Mutating a minibinder against a subtilisin inhibitor domain

The target is a subtilisin inhibitor domain-containing protein from Nocardiopsaceae.

Target sequence: MRRTRSLLRPVLVAASAGLLLVAPGAHPVRAPASALHLSVAERGEEELTEATLTCAPAGGSHPRAAAACETLRQVHGRFGDLPTTGDPCTMEYRPTVGEVTGHWLGEPVRFRHTYENPCLAARESGGVLALAPRPDGPT

Starting binder: QPYYALVDKDGNIFVNEDYLRRHPEYRDSVERALAAHYRRHGVTEYYVRRDGGWYLYDPDTDELRPAERPAQ

Here is the predicted structure of the unmutated complex.
């Protein structure tokens, strides 16, 4: 009797679940071409704002996933080349770390940058690091 | 609320020196943000509100000249 830890068991169980498992569709759930984890955090604060972003198809918890994906497509997934958006910002020093990990079209992405404040993080990432929901919502 | 400094829709930077004189506690924060901004984007002229007038400041040459009131 034992226990267990057959570490090998998880492998077998995954295989037995049949995939898509019990999902009836023969259509494979289309894995997104890109999948990213995004965060912004002010230095000296413990709280950060996070989101997931998938592209092709657009999705995840990003509040404006479709627009973020289009912006990233225009720069070929290069976060360092993201354009500036037009929303005005105050110019105060609240250093804000933006961080991105994951893959863009199969290639690893790792991006980390410190912006002058949270508003500038959103503005200078083309809205891709605008992770907070808008007050008036998506209507 | 009065802004001590902002960047607008078109990328113009405005610094309200009249406000900063009345509220000097914000000056260091504004100067740090402007310095970090210039390090990322290079030298950018910006508008200064001072003594009730508008000026355009060039940080590369340290020149200040009267300017038209920017559209807001």
């Amino acid at each position: 009797m034992r226990r267990t830890r057959s570490l090998l068991r998880p492998v077998l169980v995954a295989a037995s679940a049949g995939l898509l498992l019990v999902a009836p569709g023969a259509h494979p759930v289309r894995a997104p071409a890109s999948a990213l984890h995004l965060s912004v955090a002010e230095r000296g604060e413990e709280e950060l704002t996070e989101a997931t972003l998938t592209c092709a198809p657009a999705g995840g918890s990003h509040p404006r996933a479709a627009a973020a994906c289009e912006t990233l497509r225009q720069v070929h997934g290069r976060f360092g080349d993201l354009p500036t958006t037009g929303d005005p910002c105050t110019m105060e020093y609240r250093p804000t770390v933006g961080e991105v990990t994951g893959h863009w079209l199969g290639e690893p992405v790792r991006f980390r940058h410190t912006y002058e404040n949270p508003c500038l993080a959103a503005r200078e990432s083309g809205g891709v690091l605008a992770l907070a929901p808008r007050p008036d919502g998506p209507t | 609320q009065p802004y001590y400094a902002l960047v607008d829709k078109d990328g113009n930077i405005f610094v309200n020196e009249d406000y900063l004189r009345r509220h000097p506690e914000y000056r260091d924060s504004v100067e740090r943000a402007l310095a970090a901004h210039y390090r990322r984007h290079g030298v950018t002229e910006y508008y200064v509100r001072r003594d009730g007038g508008w000026y355009l400041y060039d940080p590369d040459t340290d020149e200040l000249r009267p300017a038209e009131r920017p559209a807001q």

Every structure and binding effect described here is computed, and none is measured.

Q: Taking the starting binder as the reference, predict the consequence of its mutation A5→D for target engagement.

A: Probably much weaker engagement. A5, in the binder's first strand, rests against target M91 and shares a backbone hydrogen bond with it. The mutant has no reliable modelled pose. Aspartate likely fails because it brings a charge against a nonpolar side chain, and it is also poorly suited to strands.

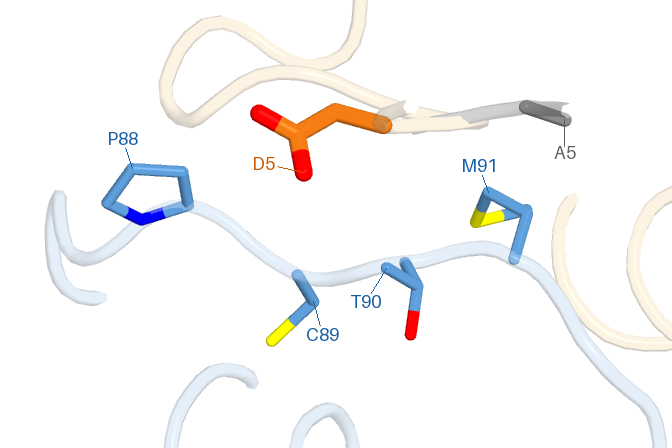
A5→D overlaid on the reference pose near target P88, C89, T90 and M91, with the old side chain gray, the new one orange and target residues blue. Dashes in these pictures mark polar contacts in a single prediction; a bond that most other predictions lack is treated as absent in the text.

Q: Would K9→A disrupt binding to the target?

A: No, it is predicted to enhance binding. K9, in a binder loop, only grazes target G86 and R123, whereas alanine settles against G86. The gain may come from trading a flexible, loosely engaged side chain for a compact one that fits. This mutant becomes the reference.

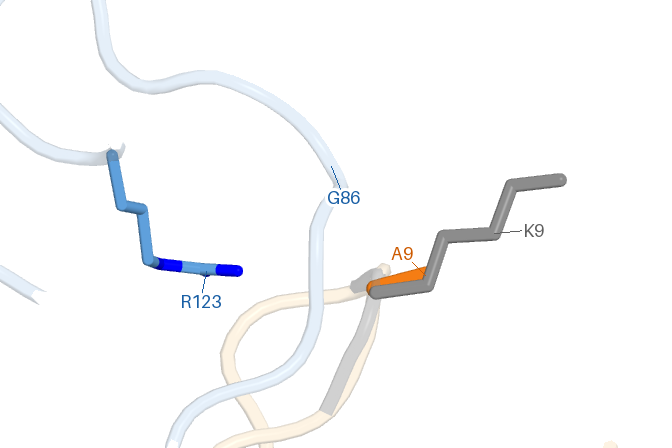
K9→A beside target G86 and R123.

Q: Does the A33→Y mutant bind the target more tightly than the reference does?

A: No, it is predicted to bind far less tightly. A33, on the binder's second helix, lies against target M91, E92 and Y93. With tyrosine, the complex cannot be modelled with confidence. The helix probably sits too close to this target loop to admit an aromatic ring.

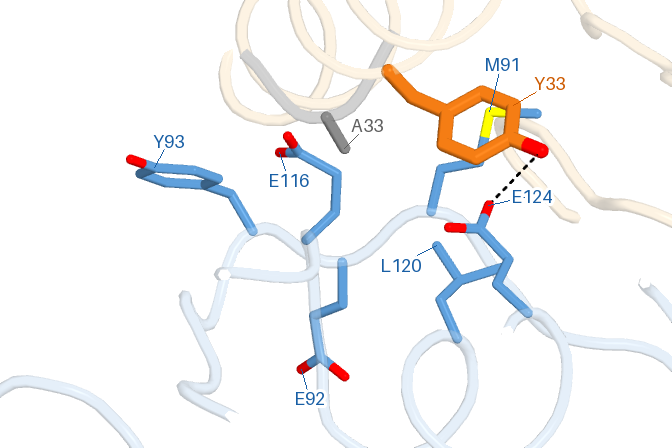
A33→Y with target M91, E92, Y93, E116, L120 and E124.

Q: What is the expected consequence of L6→R + A9→K + H41→Y for target engagement?

A: Probably much weaker engagement, and no dependable pose emerges. In the reference, strand residue L6 brushes target C89, T90 and M91, A9 meets target G86, and helix residue H41 leans on target E124 and hydrogen-bonds to it. Restoring lysine undoes the earlier gain, and tyrosine may be too long to preserve the E124 bond, but this mutant cannot separate the three effects.

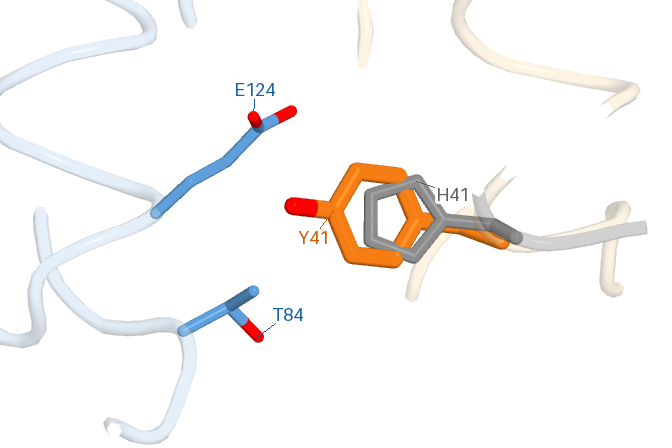
H41→Y near target T84 and E124.

Q: Would V30→M disrupt binding to the target?

A: Yes, the prediction is a severe disruption. Valine and methionine at this helix position both make only glancing contact with target M91. The losses lie elsewhere: binder S29 gives up its backbone-to-backbone hydrogen bond with target Y93, and binder H41 no longer packs against target E124. This suggests that the longer side chain shifts the helix.

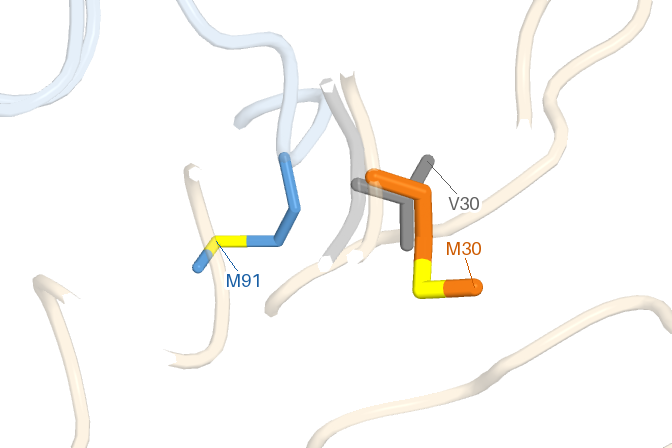
V30→M next to target M91.

Q: Does the S29→V mutant bind more tightly than the reference?

A: No, far less tightly by prediction. In the reference, S29 on the second helix hydrogen-bonds to the backbone of target Y93 through both its side chain and its own backbone. The mutant's placement is uncertain. Valine has no hydroxyl to offer, and its branched shape could also crowd the site.

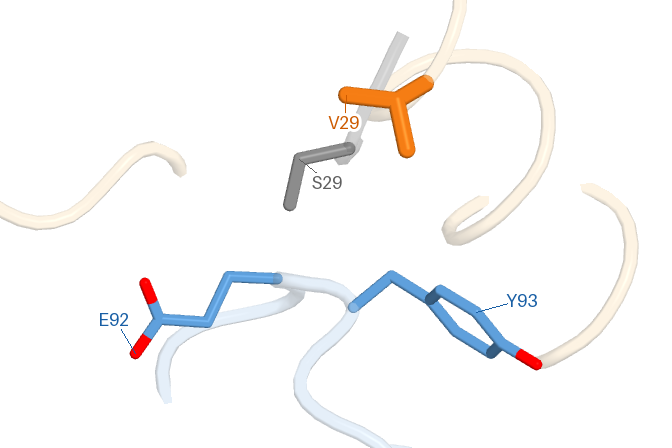
S29→V overlaid on the reference pose beside target E92 and Y93.

Q: Predict how S29→A affects target engagement.

A: Engagement is probably much weaker, again without a trustworthy pose. Alanine is small and favors helices, so crowding is an unlikely explanation here. What it shares with valine is the missing hydroxyl, which points to serine's side-chain bond to the backbone of target Y93 as an important anchor.

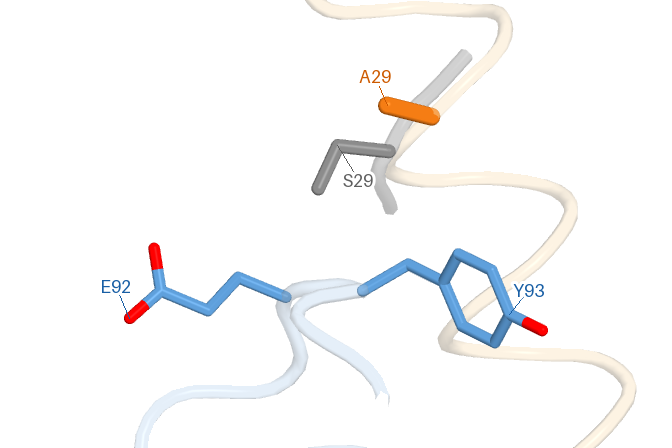
S29→A overlaid on the reference pose beside target E92 and Y93.

Q: Would A5→Y + R40→A + Y55→A disrupt binding?

A: Yes, modelled binding is badly disrupted, with no clear pose. A5 fits against target M91, where tyrosine may be too bulky. R40, on the second helix, packs against and hydrogen-bonds to target H113 and forms a salt bridge with target E124, polar bonds that alanine cannot supply. Y55, in the binder's fourth strand, has no lasting target contact, though it could support the fold. No single mutation can be blamed.

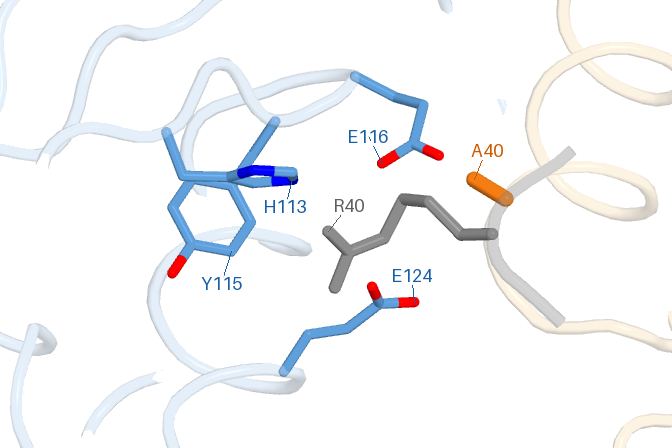
R40→A overlaid on the reference pose near target H113, Y115, E116 and E124.

Q: Does the mutant carrying only L6→R bind more tightly than the reference?

A: No, it is predicted to bind much less tightly. Leucine lightly touches target C89, T90 and M91, and arginine does the same while also skimming target P88. These contacts do not explain the drop. L6 lies between the two binder residues that pair with the target's backbone, so it may help hold that strand in shape.

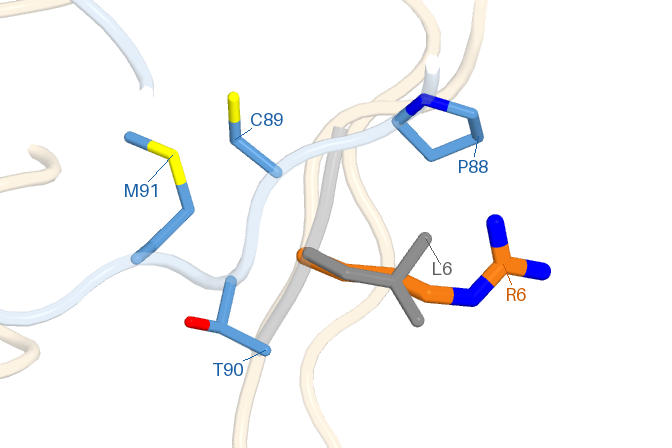
L6→R alongside target P88, C89, T90 and M91.

Q: What consequence should L6→R + V30→G + R32→E have for target engagement?

A: Probably much weaker engagement, with the binder's position unresolved. L6→R is already costly alone and could account for this. In addition, glycine removes V30's faint contact with target M91 and tends to destabilize helices, while glutamate replaces the long R32 side chain that lies against target Y93. Their separate costs are unknown.

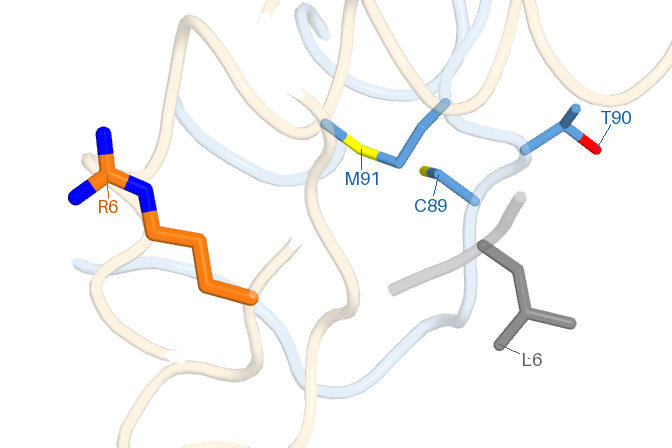
L6→R overlaid on the reference pose near target C89, T90 and M91.

Q: Would Y4→Q + V7→I + R39→A disrupt binding to the target?

A: No, computed binding improves. Glutamine at loop position 4 rests on target T90, as tyrosine does. Isoleucine at strand position 7 keeps valine's backbone hydrogen bond to target C89 and its packing against target C89, M91 and R123. Helix position 39 has no persistent target contact either way. Isoleucine's extra carbon may fill its site better, but the contacts are unchanged and the credit belongs to the set. All three mutations enter the reference.

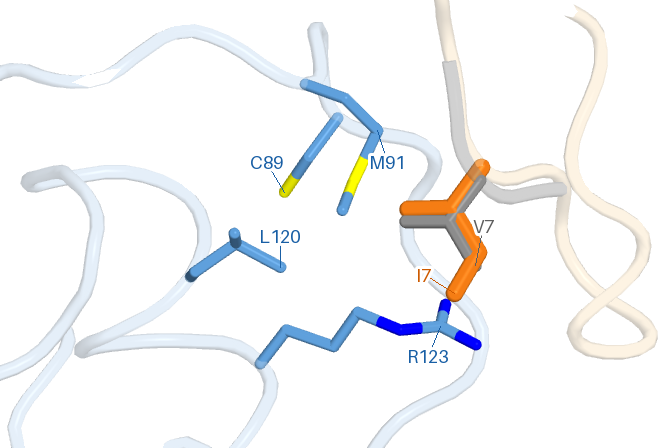
V7→I among target C89, M91, L120 and R123.

Q: Does the I7→H mutant bind more tightly than the reference?

A: No, predicted binding is far weaker, and no convincing complex forms. I7 bonds to the backbone of target C89 and nestles among target C89, M91 and R123. Valine and isoleucine both work here, so the site seems to favor a branched, nonpolar, strand-forming residue over a flat polar ring.

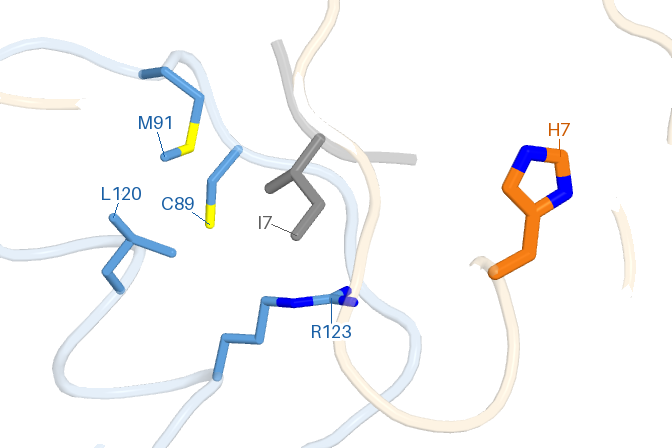
I7→H overlaid on the reference pose among target C89, M91, L120 and R123.

Q: Predict the consequence of V30→F + R40→A + H41→R for target engagement.

A: Probably much weaker engagement, with no reliable pose. V30 just reaches target M91, and phenylalanine adds bulk where methionine is already unfavorable. In the current reference, R40 forms salt bridges with target E116 and E124, and H41 hydrogen-bonds to E124. Moving the arginine one position along does not rescue this combination, although the three changes cannot be weighed individually.

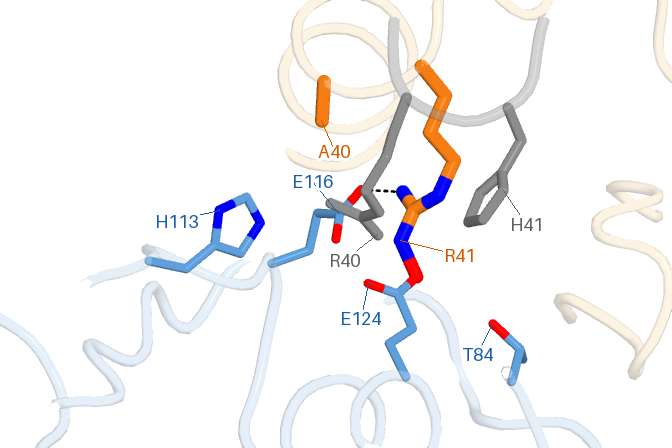
R40→A and H41→R near target T84, H113, E116 and E124.

Q: Would L6→R + A36→D + A71→R disrupt binding?

A: Yes, it is predicted to disrupt binding heavily, leaving the pose in doubt. L6→R, beside target C89, T90 and M91, is an established liability. A36 on the second helix sits against target E116, so aspartate would bring two negative charges together. A71, in the binder's tail, makes no regular target contact. Repulsion at position 36 is plausible, but L6→R could suffice.

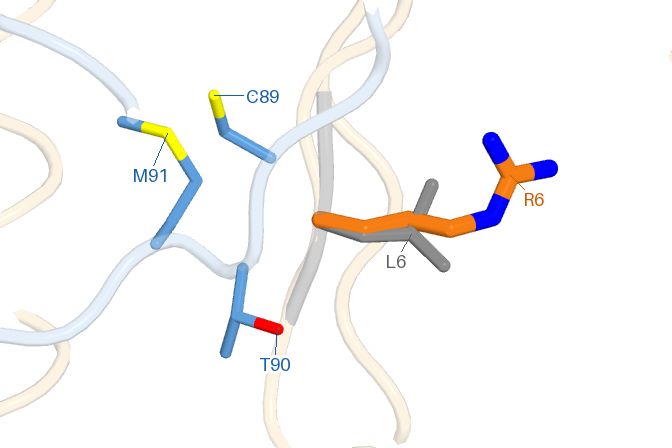
L6→R overlaid on the reference pose beside target C89, T90 and M91.

Q: Does the H37→A mutant bind more tightly than the reference?

A: No, much less tightly in the model, which finds no secure placement. H37, on the second helix, presses against target M91 and makes a hydrogen bond involving the backbone with target E116. Alanine keeps the backbone but drops the ring, probably leaving a gap beside M91.

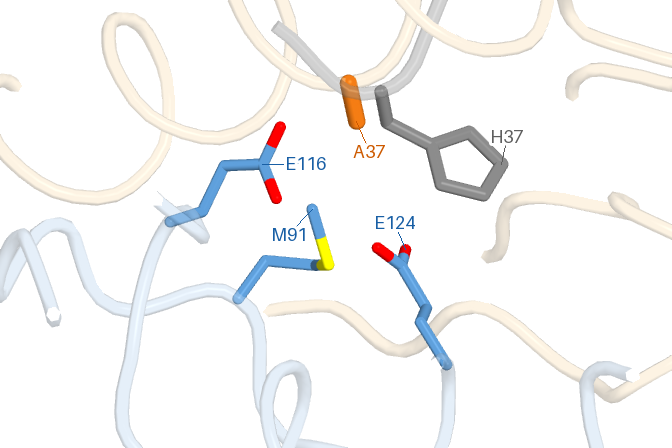
H37→A with target M91, E116 and E124.

Q: What is the expected effect of A9→R on target engagement?

A: Probably stronger engagement. Alanine's contact with target G86 gives way to a salt bridge between arginine and target D87. Positive charge alone seems insufficient, since the original lysine makes no such bridge and fares worse than alanine. Arginine's longer reach and broad guanidinium group may make the difference, though lysine is tested only in earlier backgrounds. This mutant becomes the reference.

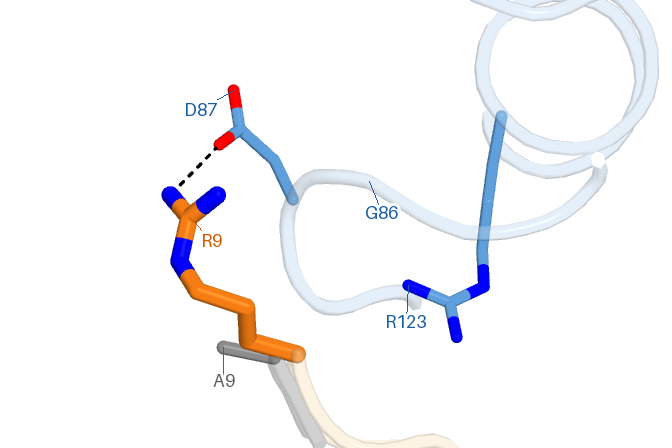
A9→R near target G86, D87 and R123.

Q: Would I7→V + S29→A + H37→L disrupt binding to the target?

A: Yes, a large loss is predicted, with no credible pose. Valine at position 7 is tolerated against target C89, M91 and R123 in earlier designs. S29→A, however, removes the hydroxyl that bonds to target Y93 and is damaging even alone. Leucine replaces the H37 ring against target M91, and whether it could serve there remains open.

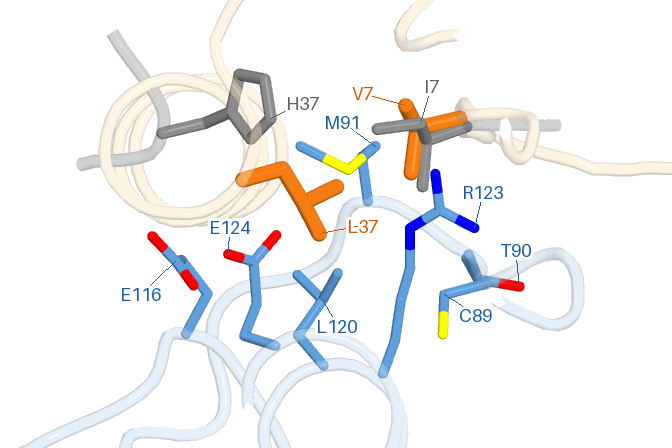
I7→V and H37→L overlaid on the reference pose near target C89, T90, M91, E116, L120, R123 and E124.

Q: Does the D8→R mutant bind more tightly than the reference?

A: No, predicted binding is far weaker, and the pose becomes unreliable. D8, in the first strand, hydrogen-bonds to target R123 through its backbone, which arginine could in principle also do, so that contact does not explain the loss. The reversed charge may repel R123 or unsettle the binder's own structure.

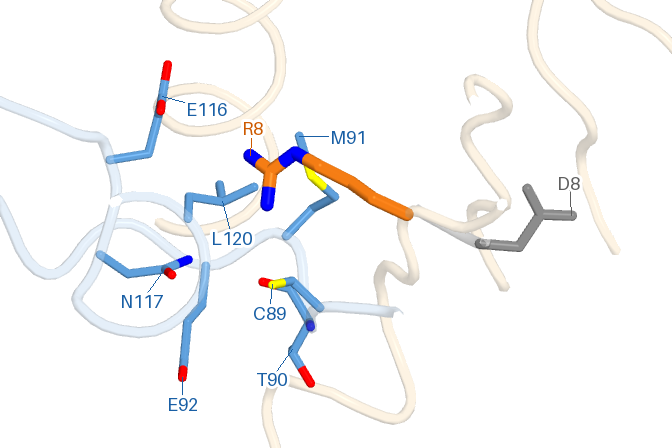
D8→R overlaid on the reference pose, with target C89, T90, M91, E92, E116, N117 and L120.

The best design overall is the last reference, which differs from the start by Y4→Q + V7→I + K9→R + R39→A. It is predicted to bind far better than the starting binder, and its interface is modelled with confidence.

Final binder: QPYQALIDRDGNIFVNEDYLRRHPEYRDSVERALAAHYARHGVTEYYVRRDGGWYLYDPDTDELRPAERPAQ

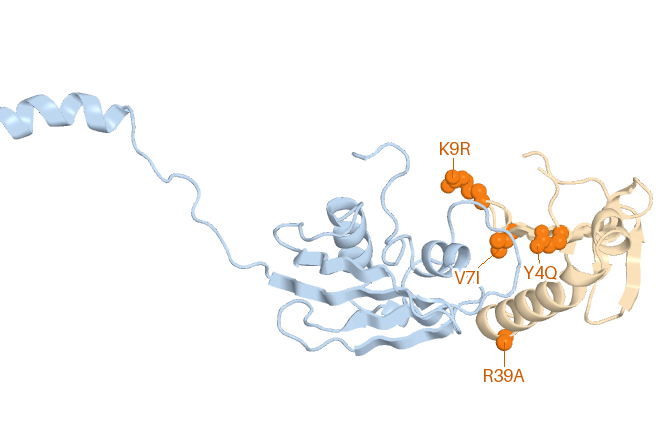
The final complex, with the target pale blue, the binder pale orange and side chains that differ from the start as orange spheres.

The predictions favor a binder that grips the target loop around M91 with both a strand and a helix. On the binder's strand, positions 5 and 7 pair with the backbone of target M91 and C89. Position 5 is best kept small and nonpolar, and position 7 branched and nonpolar, as isoleucine or valine. Leucine at 6 and aspartate at 8 are worth retaining, while arginine at 9 adds a salt bridge to target D87.

On the binder's helix, the predictions favor a serine hydroxyl at 29 for the backbone of target Y93, a compact valine at 30, alanine at 33 and histidine at 37 against target M91. Binder R32 rests on target Y93, A36 on target E116, and R40 and H41 make polar bonds to target E124, with R40 also reaching target H113. Preserving these four is prudent, though none is mutated alone.

The changes to avoid are a charge at binder position 5, arginine at 6 or 8, a polar ring at 7, loss of the hydroxyl at 29, added bulk at 30 or 33, and trimming 37 to alanine. Even light contact with the target, as at 6 and 30, does not make a position safe to change.